# Learning a nanobody interface one step at a time: the SnoaL-like domain

The target is a SnoaL-like domain-containing protein from Hyphomicrobiales.

Target sequence: MRPASLCEVVERARGGDWDHHLQNFLDAFYALDGDITAQGAMIAEDPGFLGDARPDAFLGGVGEHLARRWRLRFIPAWVRHEARYLDTAMFVPDERNLRTYLLCVSPVSFRPWLIFTGPDPLQRARFPYHRGVVRMPLTFPQGPAAAALFEPER

Starting nanobody, numbered sequentially along the chain: QVQLVESGGGPVEAGGSLRLSCAASGRAFLRYNMAWFRQAPGKEREFLSVLLVTGRIISIADSVKGRFTMSRDPAKITVYLQMNGLKPEDTAVYYCAALDYVPLNYEKLLKQAVDWGQGTQVTVSS

A model of the two together, with the target as the first chain:
Amino acid sequence: MRPASLCEVVERARGGDWDHHLQNFLDAFYALDGDITAQGAMIAEDPGFLGDARPDAFLGGVGEHLARRWRLRFIPAWVRHEARYLDTAMFVPDERNLRTYLLCVSPVSFRPWLIFTGPDPLQRARFPYHRGVVRMPLTFPQGPAAAALFEPER
Amino acid sequence: QVQLVESGGGPVEAGGSLRLSCAASGRAFLRYNMAWFRQAPGKEREFLSVLLVTGRIISIADSVKGRFTMSRDPAKITVYLQMNGLKPEDTAVYYCAALDYVPLNYEKLLKQAVDWGQGTQVTVSS
């Protein structure tokens, strides 16, 4: 069964394979598109801490990003817990040639935690909503395109 | 497996202080989050405080906030609970626990402990 909450992601990730469990959670979250009450329930409970700074910080970014992008009713307070912030920057991917780009494009839900990712770090190949095609922005949004980050996806 | 041994308990007068220690076998101890609990006679085990591997204290029970402080000595494989301003209601067996995951729900927290110490008795006289 796919994880129904971020709590389940963390519990299952104790056995390893963090990316696998997060990806399965995201697929379940995206399958509920149109039901923001159910989507909100999936991120509402505080997932707690592994005690590993990087996944603990990344969880905060995930919760906030999903809440903002899907316009859920609340951004859960747990995403802002001080123990989730990093002391040093984390680049995802950790490739020297990409650092300047990642500094520019990392979303608002990740940047304050010193997490620098691509512009849509939680995108899944099946989602959002174009069958069999991954659509990732290849350019940094400017002017009106930057403002589109606050518009719901169709 | 991690074997945990608590020490430093004993009788103490109200208003006094004690420092509890939790020592673990093996180098794996440094990779666990550590928590303190206590259990008074006839009562359920009560969560007190948890210290993450990162050195951050992320939760402490309201009943002991401001009086108890948790710390770890990285040069030694020992975790401490400094207990100040002790009251008769602090009388209990004190346990340390090792955790590879720290849920903030009490019921889940008790189930997540990888191992428990044998406990150390603290008795606070009036």

The structures and binding effects described here were all predicted by computation; none was measured.

## CDR2 and CDR3 around Phe49 and Asp46

Step 1 combined two mutations in the binder, Thr54 to Asn in CDR2 and Leu104 to Pro in CDR3. Thr54 sat at the rim of the interface, only grazing the target's Gly51 and Ala53, while Leu104 packed against the target's Asp46. The pair came out ahead of the starting design in the prediction and became the running best. Asn54 still made only slight contact, now reaching the target's Ala83 too, and Pro104 kept its place against Asp46. Elsewhere, the binder's Lys108 lost its modelled salt bridges with the target's Glu11 and Glu45, and Tyr101 lost its packing on Glu11. The contacts therefore do not explain the gain.

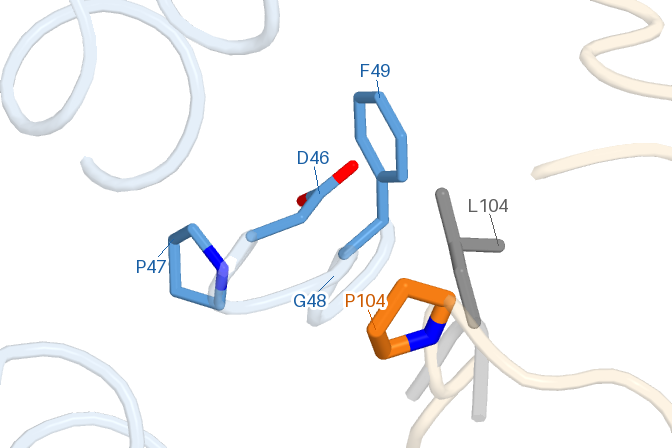
Leu104 to Pro in the binder, with the old side chain in gray, the new one in orange and the target's Asp46, Pro47, Gly48 and Phe49 in blue. The close-ups each come from a single predicted structure, whose polar contacts are dashed; the text counts only contacts that most of the models share.

Step 2 stayed within CDR2, changing Val53 to Ala and Ile58 to Pro. Val53 lightly touched the target's Gly51; Ile58 packed on the target's Phe49, His81 and Ala83. Predicted affinity was higher, so both mutations were carried forward. Ala53 kept the same light touch. Pro58 still packed on Phe49, and its backbone now hydrogen-bonded to His81. Nearby, Asn54 began to pack on Gly51, though Arg56 lost a hydrogen bond to the backbone of the target's Glu82. The new bond at His81 may have helped offset the nonpolar packing that Ile58 gave up.

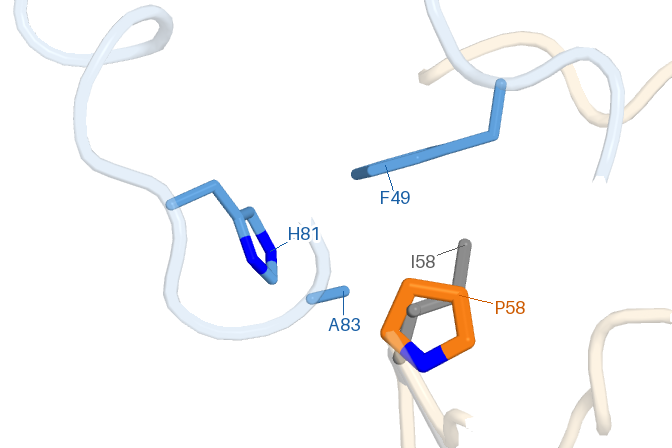
Ile58 to Pro in the binder, beside the target's Phe49, His81 and Ala83.

Step 3 changed Leu52 to Ser and Tyr101 to Gly. Leu52, in CDR2, packed on the target's Phe49 and Gly51. Tyr101, in CDR3, packed on Val10, Arg14, Gly48 and Phe49 of the target, and its side chain hydrogen-bonded to the backbone of Pro47. The double mutant ranked far worse and was set aside. The model could not place it reliably, so its new contacts are unknown. A likely reason is the loss of nonpolar and aromatic surface, since serine is small and polar and glycine has no side chain to pack, but the two effects cannot be separated.

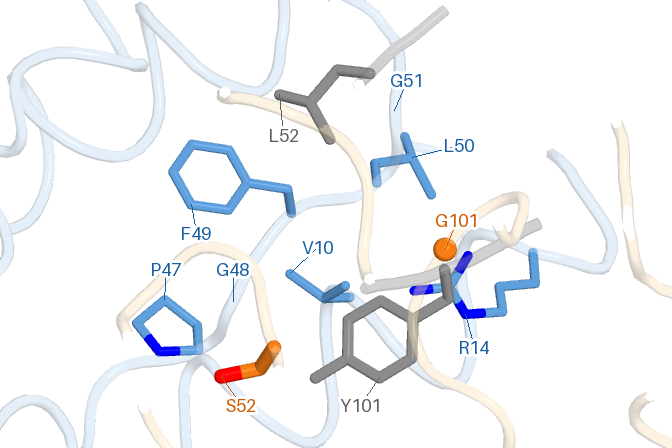
Leu52 to Ser and Tyr101 to Gly in the binder, near target residues including Val10, Arg14, Pro47, Phe49 and Gly51.

## The charged edge at Ala83, Tyr85 and Asp87

Step 4 paired Leu30 to Asp in CDR1 with Arg56 to Lys in CDR2. Leu30 had no steady contact with the target. Arg56 packed on the target's Ala83 and Tyr85, hydrogen-bonded through its side chain to the backbone of Tyr85, and formed a salt bridge with Asp87. This combination is computed to be favorable, and it replaced the running best. Asp30 also made no steady contact. Lys56 kept everything except the packing on Tyr85. Lysine's positive charge accounts for the surviving salt bridge, but nothing in the contacts shows why the pair improved on its parent.

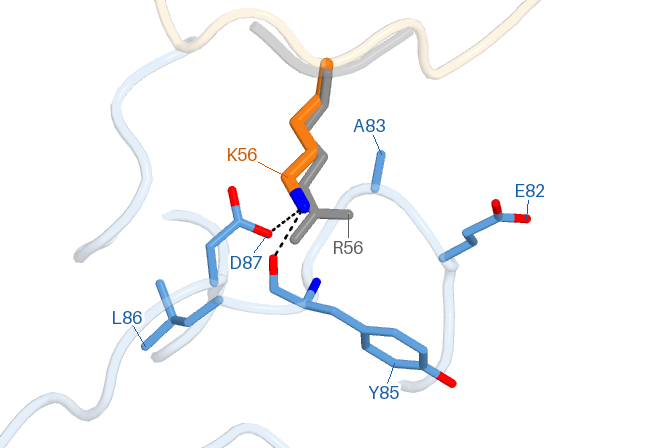
Arg56 to Lys in the binder, facing the target's Glu82, Ala83, Tyr85, Leu86 and Asp87.

Step 5 returned two positions to their starting residues, Pro58 to Ile and Pro104 to Leu. In the running best, Pro58 packed on the target's Phe49 with its backbone hydrogen-bonded to His81, and Pro104 packed on Asp46. The reversal came out far behind in the prediction, and both prolines stayed. Ile58 packed on Phe49 and His81 but lost the backbone hydrogen bond; Leu104 still packed on Asp46. Lys108 gained a salt bridge with the target's Glu11, while Lys56 lost its own with Asp87. Those two losses may have outweighed the gains, though which reversal mattered more is unresolved.

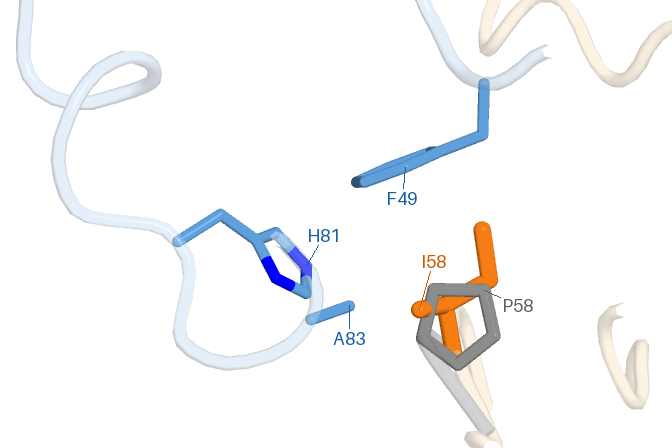
Pro58 to Ile in the binder, beside the target's Phe49, His81 and Ala83.

Step 6 changed Lys56 to Ile and Asp100 to Glu. Lys56 held the contacts with Ala83, Tyr85 and Asp87 described in step 4, and Asp100, in CDR3, formed a salt bridge with the target's Arg14. Predicted affinity was far lower, and the running best stood. Glu100 preserved the salt bridge with Arg14, but Ile56 retained only the packing on Ala83. Asn54 also lost its packing and backbone hydrogen bond at Gly51. An uncharged isoleucine cannot pair with Asp87, which probably contributed to the drop.

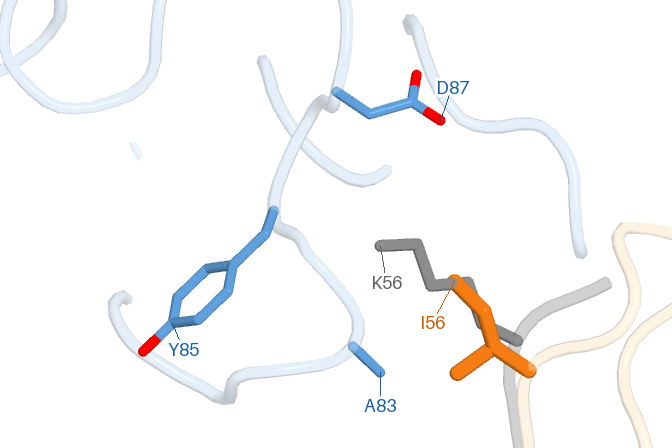
Lys56 to Ile in the binder, near the target's Ala83, Tyr85 and Asp87.

## CDR3 across Val10, Arg14 and Phe49

Step 7 changed neighbors in CDR3, Tyr101 to Arg and Val102 to Ile. Tyr101 now packed on the target's Val10, Glu11, Arg14, Pro47, Gly48 and Phe49, besides its side-chain hydrogen bond to the backbone of Pro47. Val102 shared a backbone-to-backbone hydrogen bond with Phe49. The pair is computed to be strongly unfavorable and was not kept. Arg101 gained a salt bridge with Glu11 and kept the bond to Pro47, but packed only on Val10 and Arg14. Ile102 kept its backbone bond, while Gln112 lost its hydrogen bond to Arg14. Arginine lacks tyrosine's aromatic ring and brings positive charge near Arg14, a plausible reason for the loss.

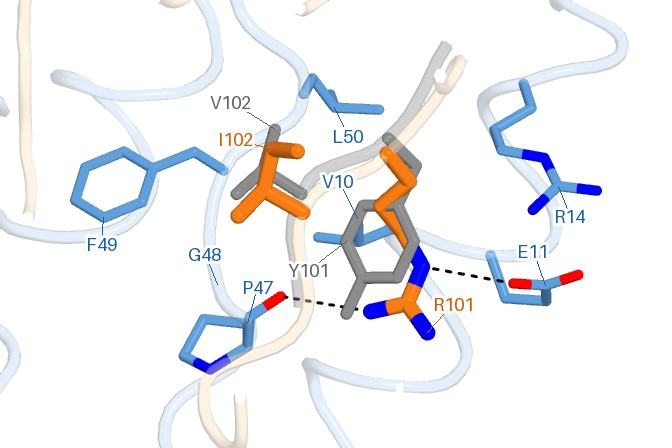
Tyr101 to Arg and Val102 to Ile in the binder, among target residues including Val10, Glu11, Arg14, Pro47 and Phe49.

Step 8 tried Lys56 to Arg with Val102 to Phe. Lys56 still bridged to the target's Asp87, and Val102 still held its backbone bond with Phe49. The result ranked far worse than the running best, which remained in place. Yet the modelled contacts grew: Arg56 kept those of lysine and added a hydrogen bond to the backbone of Glu82, while Phe102 kept its backbone bond and packed on Phe49. Tyr101 also reached Leu50, and Lys108 paired with Glu11. The contacts do not explain this result, a reminder that counting them is not enough.

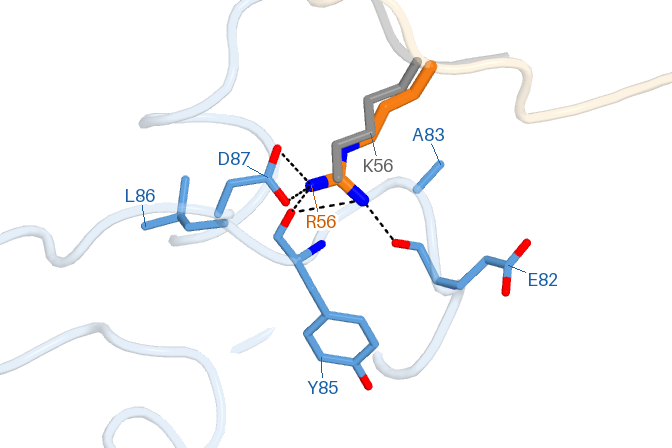
Lys56 to Arg in the binder, facing the target's Glu82, Ala83, Tyr85, Leu86 and Asp87.

Step 9 changed Leu52 to Val and, again, Tyr101 to Arg. Leu52 packed on the target's Phe49 and Gly51, and Tyr101 spanned the surface from Val10 to Phe49. Predicted affinity was much lower, and neither mutation was retained. No reliable placement emerged for the variant. Valine is nonpolar but smaller than leucine, so lost packing at both positions is possible.

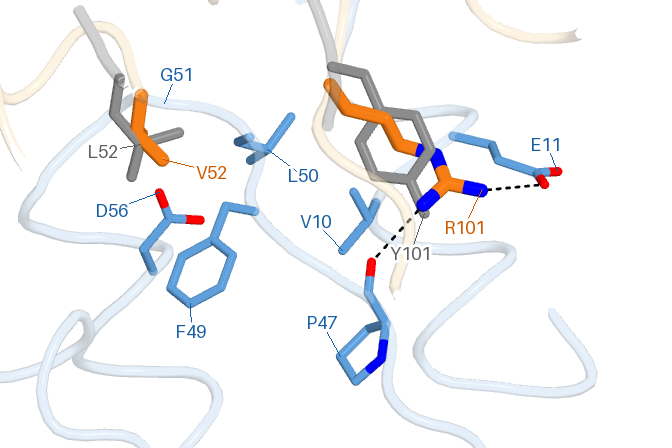
Leu52 to Val and Tyr101 to Arg in the binder, near target residues including Val10, Glu11, Phe49, Leu50 and Gly51.

Step 10 combined Lys56 to Val with Val102 to Leu. At stake were the lysine's salt bridge with the target's Asp87 and the backbone hydrogen bond between Val102 and Phe49. The pair fell far behind in the prediction, leaving the running best unchanged. Its pose was too uncertain to read contacts from. As with isoleucine in step 6, valine offers no charge for Asp87, a likely part of the problem.

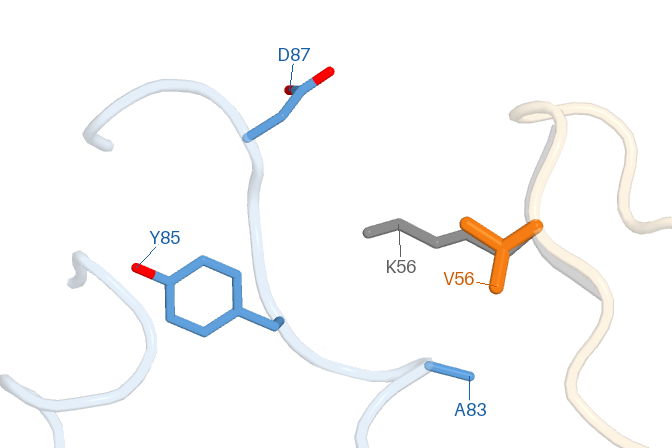
Lys56 to Val in the binder, near the target's Ala83, Tyr85 and Asp87.

Step 11 changed Tyr101 to Ala and Lys108 to Arg. Tyr101 had its broad packing and its bond to Pro47; Lys108 formed a salt bridge with the target's Glu45. This version is computed to be highly unfavorable and was dropped. Arg108 preserved the salt bridge, but Ala101 packed only on Arg14 and Leu50. Lys56 lost its salt bridge with Asp87, and Gln112 its hydrogen bond to Arg14. Alanine is probably too small to replace tyrosine's packing.

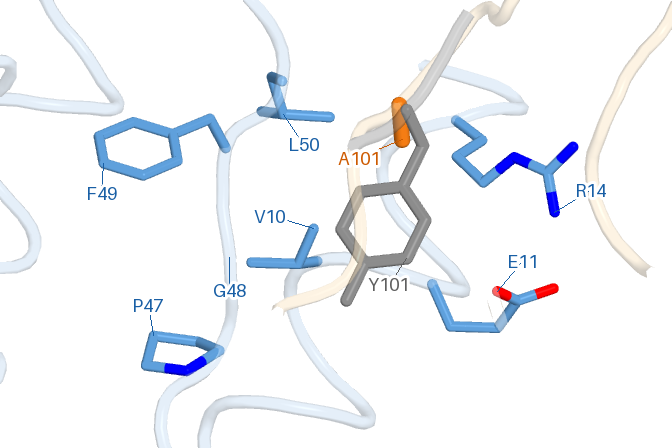
Tyr101 to Ala in the binder, among target residues including Val10, Arg14, Pro47, Phe49 and Leu50.

## CDR1 and CDR2 near Leu50 and Gly51, with Tyr101

Step 12 changed Ala53 to Phe and Asn54 to Gly. Ala53 lightly touched the target's Gly51, whereas Asn54 packed on it and shared a backbone-to-backbone hydrogen bond. The pair ranked far worse, so Ala53 and Asn54 stayed. The model gave no dependable position for either new residue. Phenylalanine's bulk may be hard to fit where alanine sat, but glycine's part remains unknown.

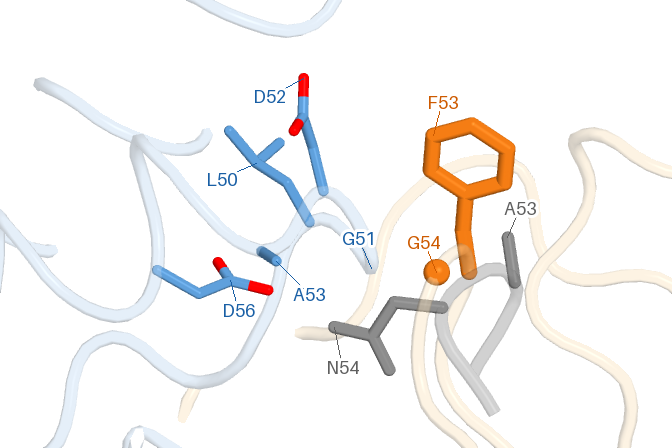
Ala53 to Phe and Asn54 to Gly in the binder, laid onto the earlier design's pose near the target's Leu50, Gly51, Asp52, Ala53 and Asp56.

Step 13 changed Asn33 to Gly in CDR1 and Tyr101 to Arg in CDR3. The side chain of Asn33 hydrogen-bonded to the backbone of the target's Leu50, and Tyr101 kept its usual broad contacts. Predicted affinity dropped sharply, and the running best carried on. The predicted pose was again unreliable. Glycine has no side chain to replace asparagine's hydrogen bond, which may have added to the cost of losing tyrosine.

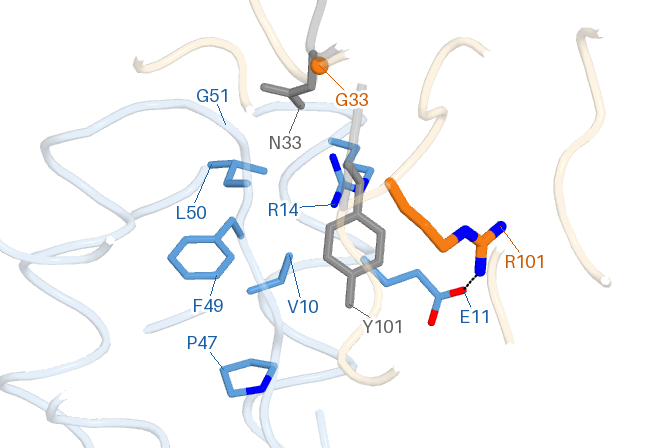
Asn33 to Gly and Tyr101 to Arg in the binder, near target residues including Val10, Glu11, Phe49, Leu50 and Gly51.

Step 14 changed Asp100 to Glu and Tyr101 to Lys. Asp100 paired with the target's Arg14, beside the wide footprint of Tyr101. The double mutant came out behind, though not by the large margin seen in step 13, and was not adopted. Glu100 kept the salt bridge. Lys101 packed on Leu50 and hydrogen-bonded through its side chain to the backbone of Glu11, but lost tyrosine's other contacts; Gln112 lost its bond to Arg14. Lysine's positive charge close to Arg14 is a likely handicap.

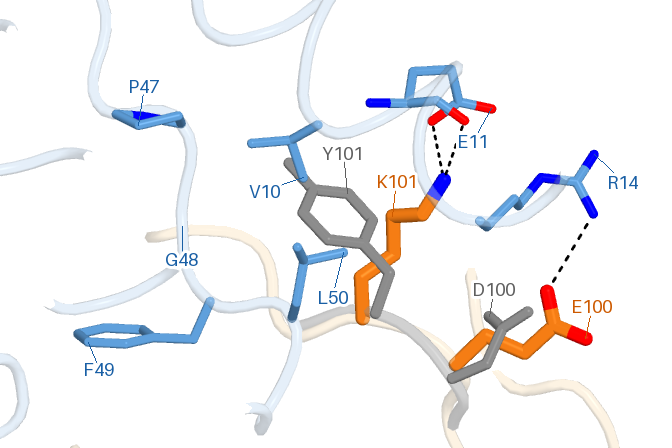
Asp100 to Glu and Tyr101 to Lys in the binder, among target residues including Glu11, Arg14, Pro47, Phe49 and Leu50.

Step 15 changed Asn54 to Phe and Tyr101 to Thr. Asn54 was bonded to and packed on the target's Gly51; Tyr101 again covered Val10 through Phe49. The variant ranked far worse, and both original residues were kept. Its contacts could not be modelled with confidence. Threonine is small and not aromatic, so it probably could not recover tyrosine's packing.

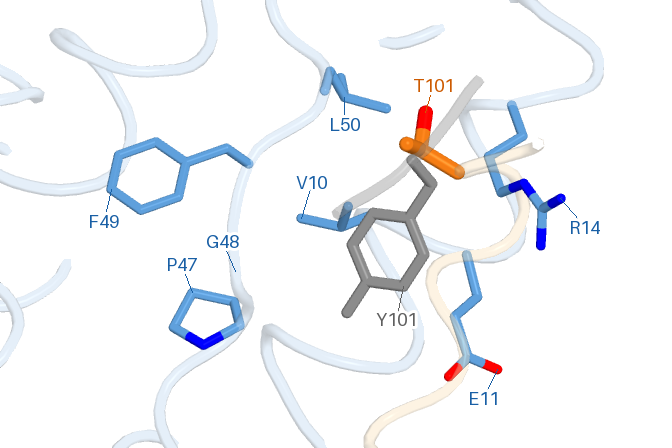
Tyr101 to Thr in the binder, laid onto the earlier design's pose among target residues including Val10, Arg14, Pro47 and Phe49.

Step 16 changed Tyr101 to Glu and Pro103 to Gln. Alongside the contacts of Tyr101, Pro103 only brushed the target's Gly48. The prediction was strongly unfavorable, and the running best kept its tyrosine and proline. The new side chains had no trustworthy placement. Glutamate could in principle attract Arg14, but it lacks an aromatic ring and would bring negative charge near Glu11.

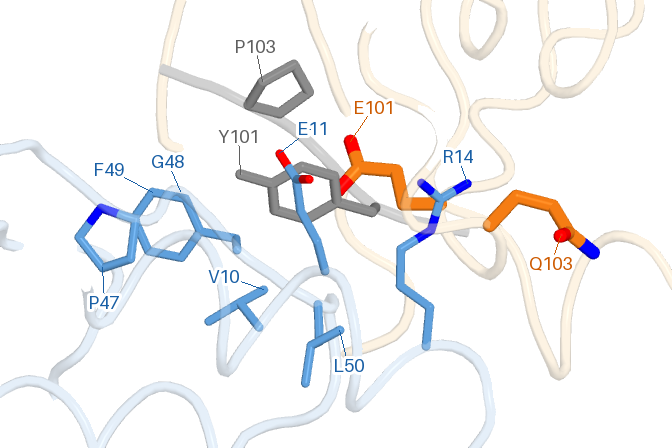
Tyr101 to Glu and Pro103 to Gln in the binder, laid onto the earlier design's pose near target residues including Glu11, Arg14, Pro47, Gly48 and Phe49.

## The whole interface

The overall best was the design reached at step 4, carrying Leu30 to Asp, Val53 to Ala, Thr54 to Asn, Arg56 to Lys, Ile58 to Pro and Leu104 to Pro. It ranked far better than the starting design, with moderate confidence in its predicted interface.

Final nanobody sequence: QVQLVESGGGPVEAGGSLRLSCAASGRAFDRYNMAWFRQAPGKEREFLSVLLANGKIPSIADSVKGRFTMSRDPAKITVYLQMNGLKPEDTAVYYCAALDYVPPNYEKLLKQAVDWGQGTQVTVSS

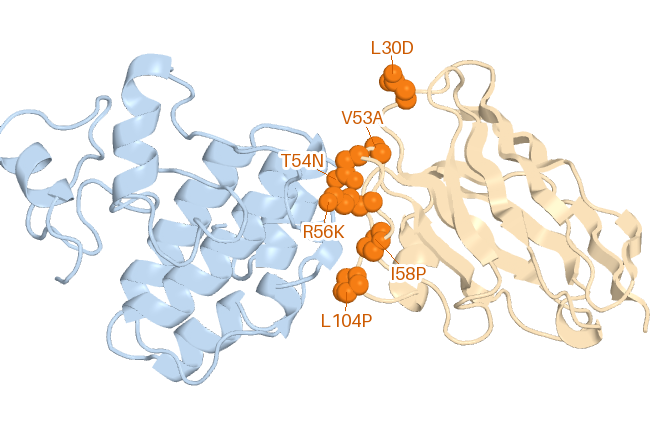
The whole final complex, with the target in pale blue, the binder in pale orange and the side chains that differ from the start as orange spheres.

## What this target wants from a binder

The predictions most consistently favor tyrosine at binder position 101, where an aromatic side chain spans the target's Val10, Arg14 and Phe49 and also bonds to the backbone of Pro47. Glycine, arginine, alanine, lysine, threonine and glutamate all ranked worse there, always alongside another mutation. Small or charged replacements are best avoided.

At position 56, a positive charge suits the target's Asp87. Lysine is in the best design, and the uncharged isoleucine and valine came in pairs that fell far behind. Arginine can make the same salt bridge, but its pairing with Phe102 also did poorly, so charge alone does not guarantee a good result.

Leucine at 52 offers nonpolar packing for Phe49, and asparagine at 33 bonds to the backbone of Leu50; their replacements were tested only alongside changes at Tyr101. Around Gly51, the predictions favor alanine at 53 and asparagine at 54, with phenylalanine a doubtful choice at either. Prolines at 58 and 104 are favored as a pair, their separate shares unknown.

In CDR3, an acid at 100 suits Arg14 and a base at 108 suits Glu45. Glutamate and arginine preserved those salt bridges, yet appeared only in losing combinations. Val102 is also worth keeping, though its larger replacements were never tested alone.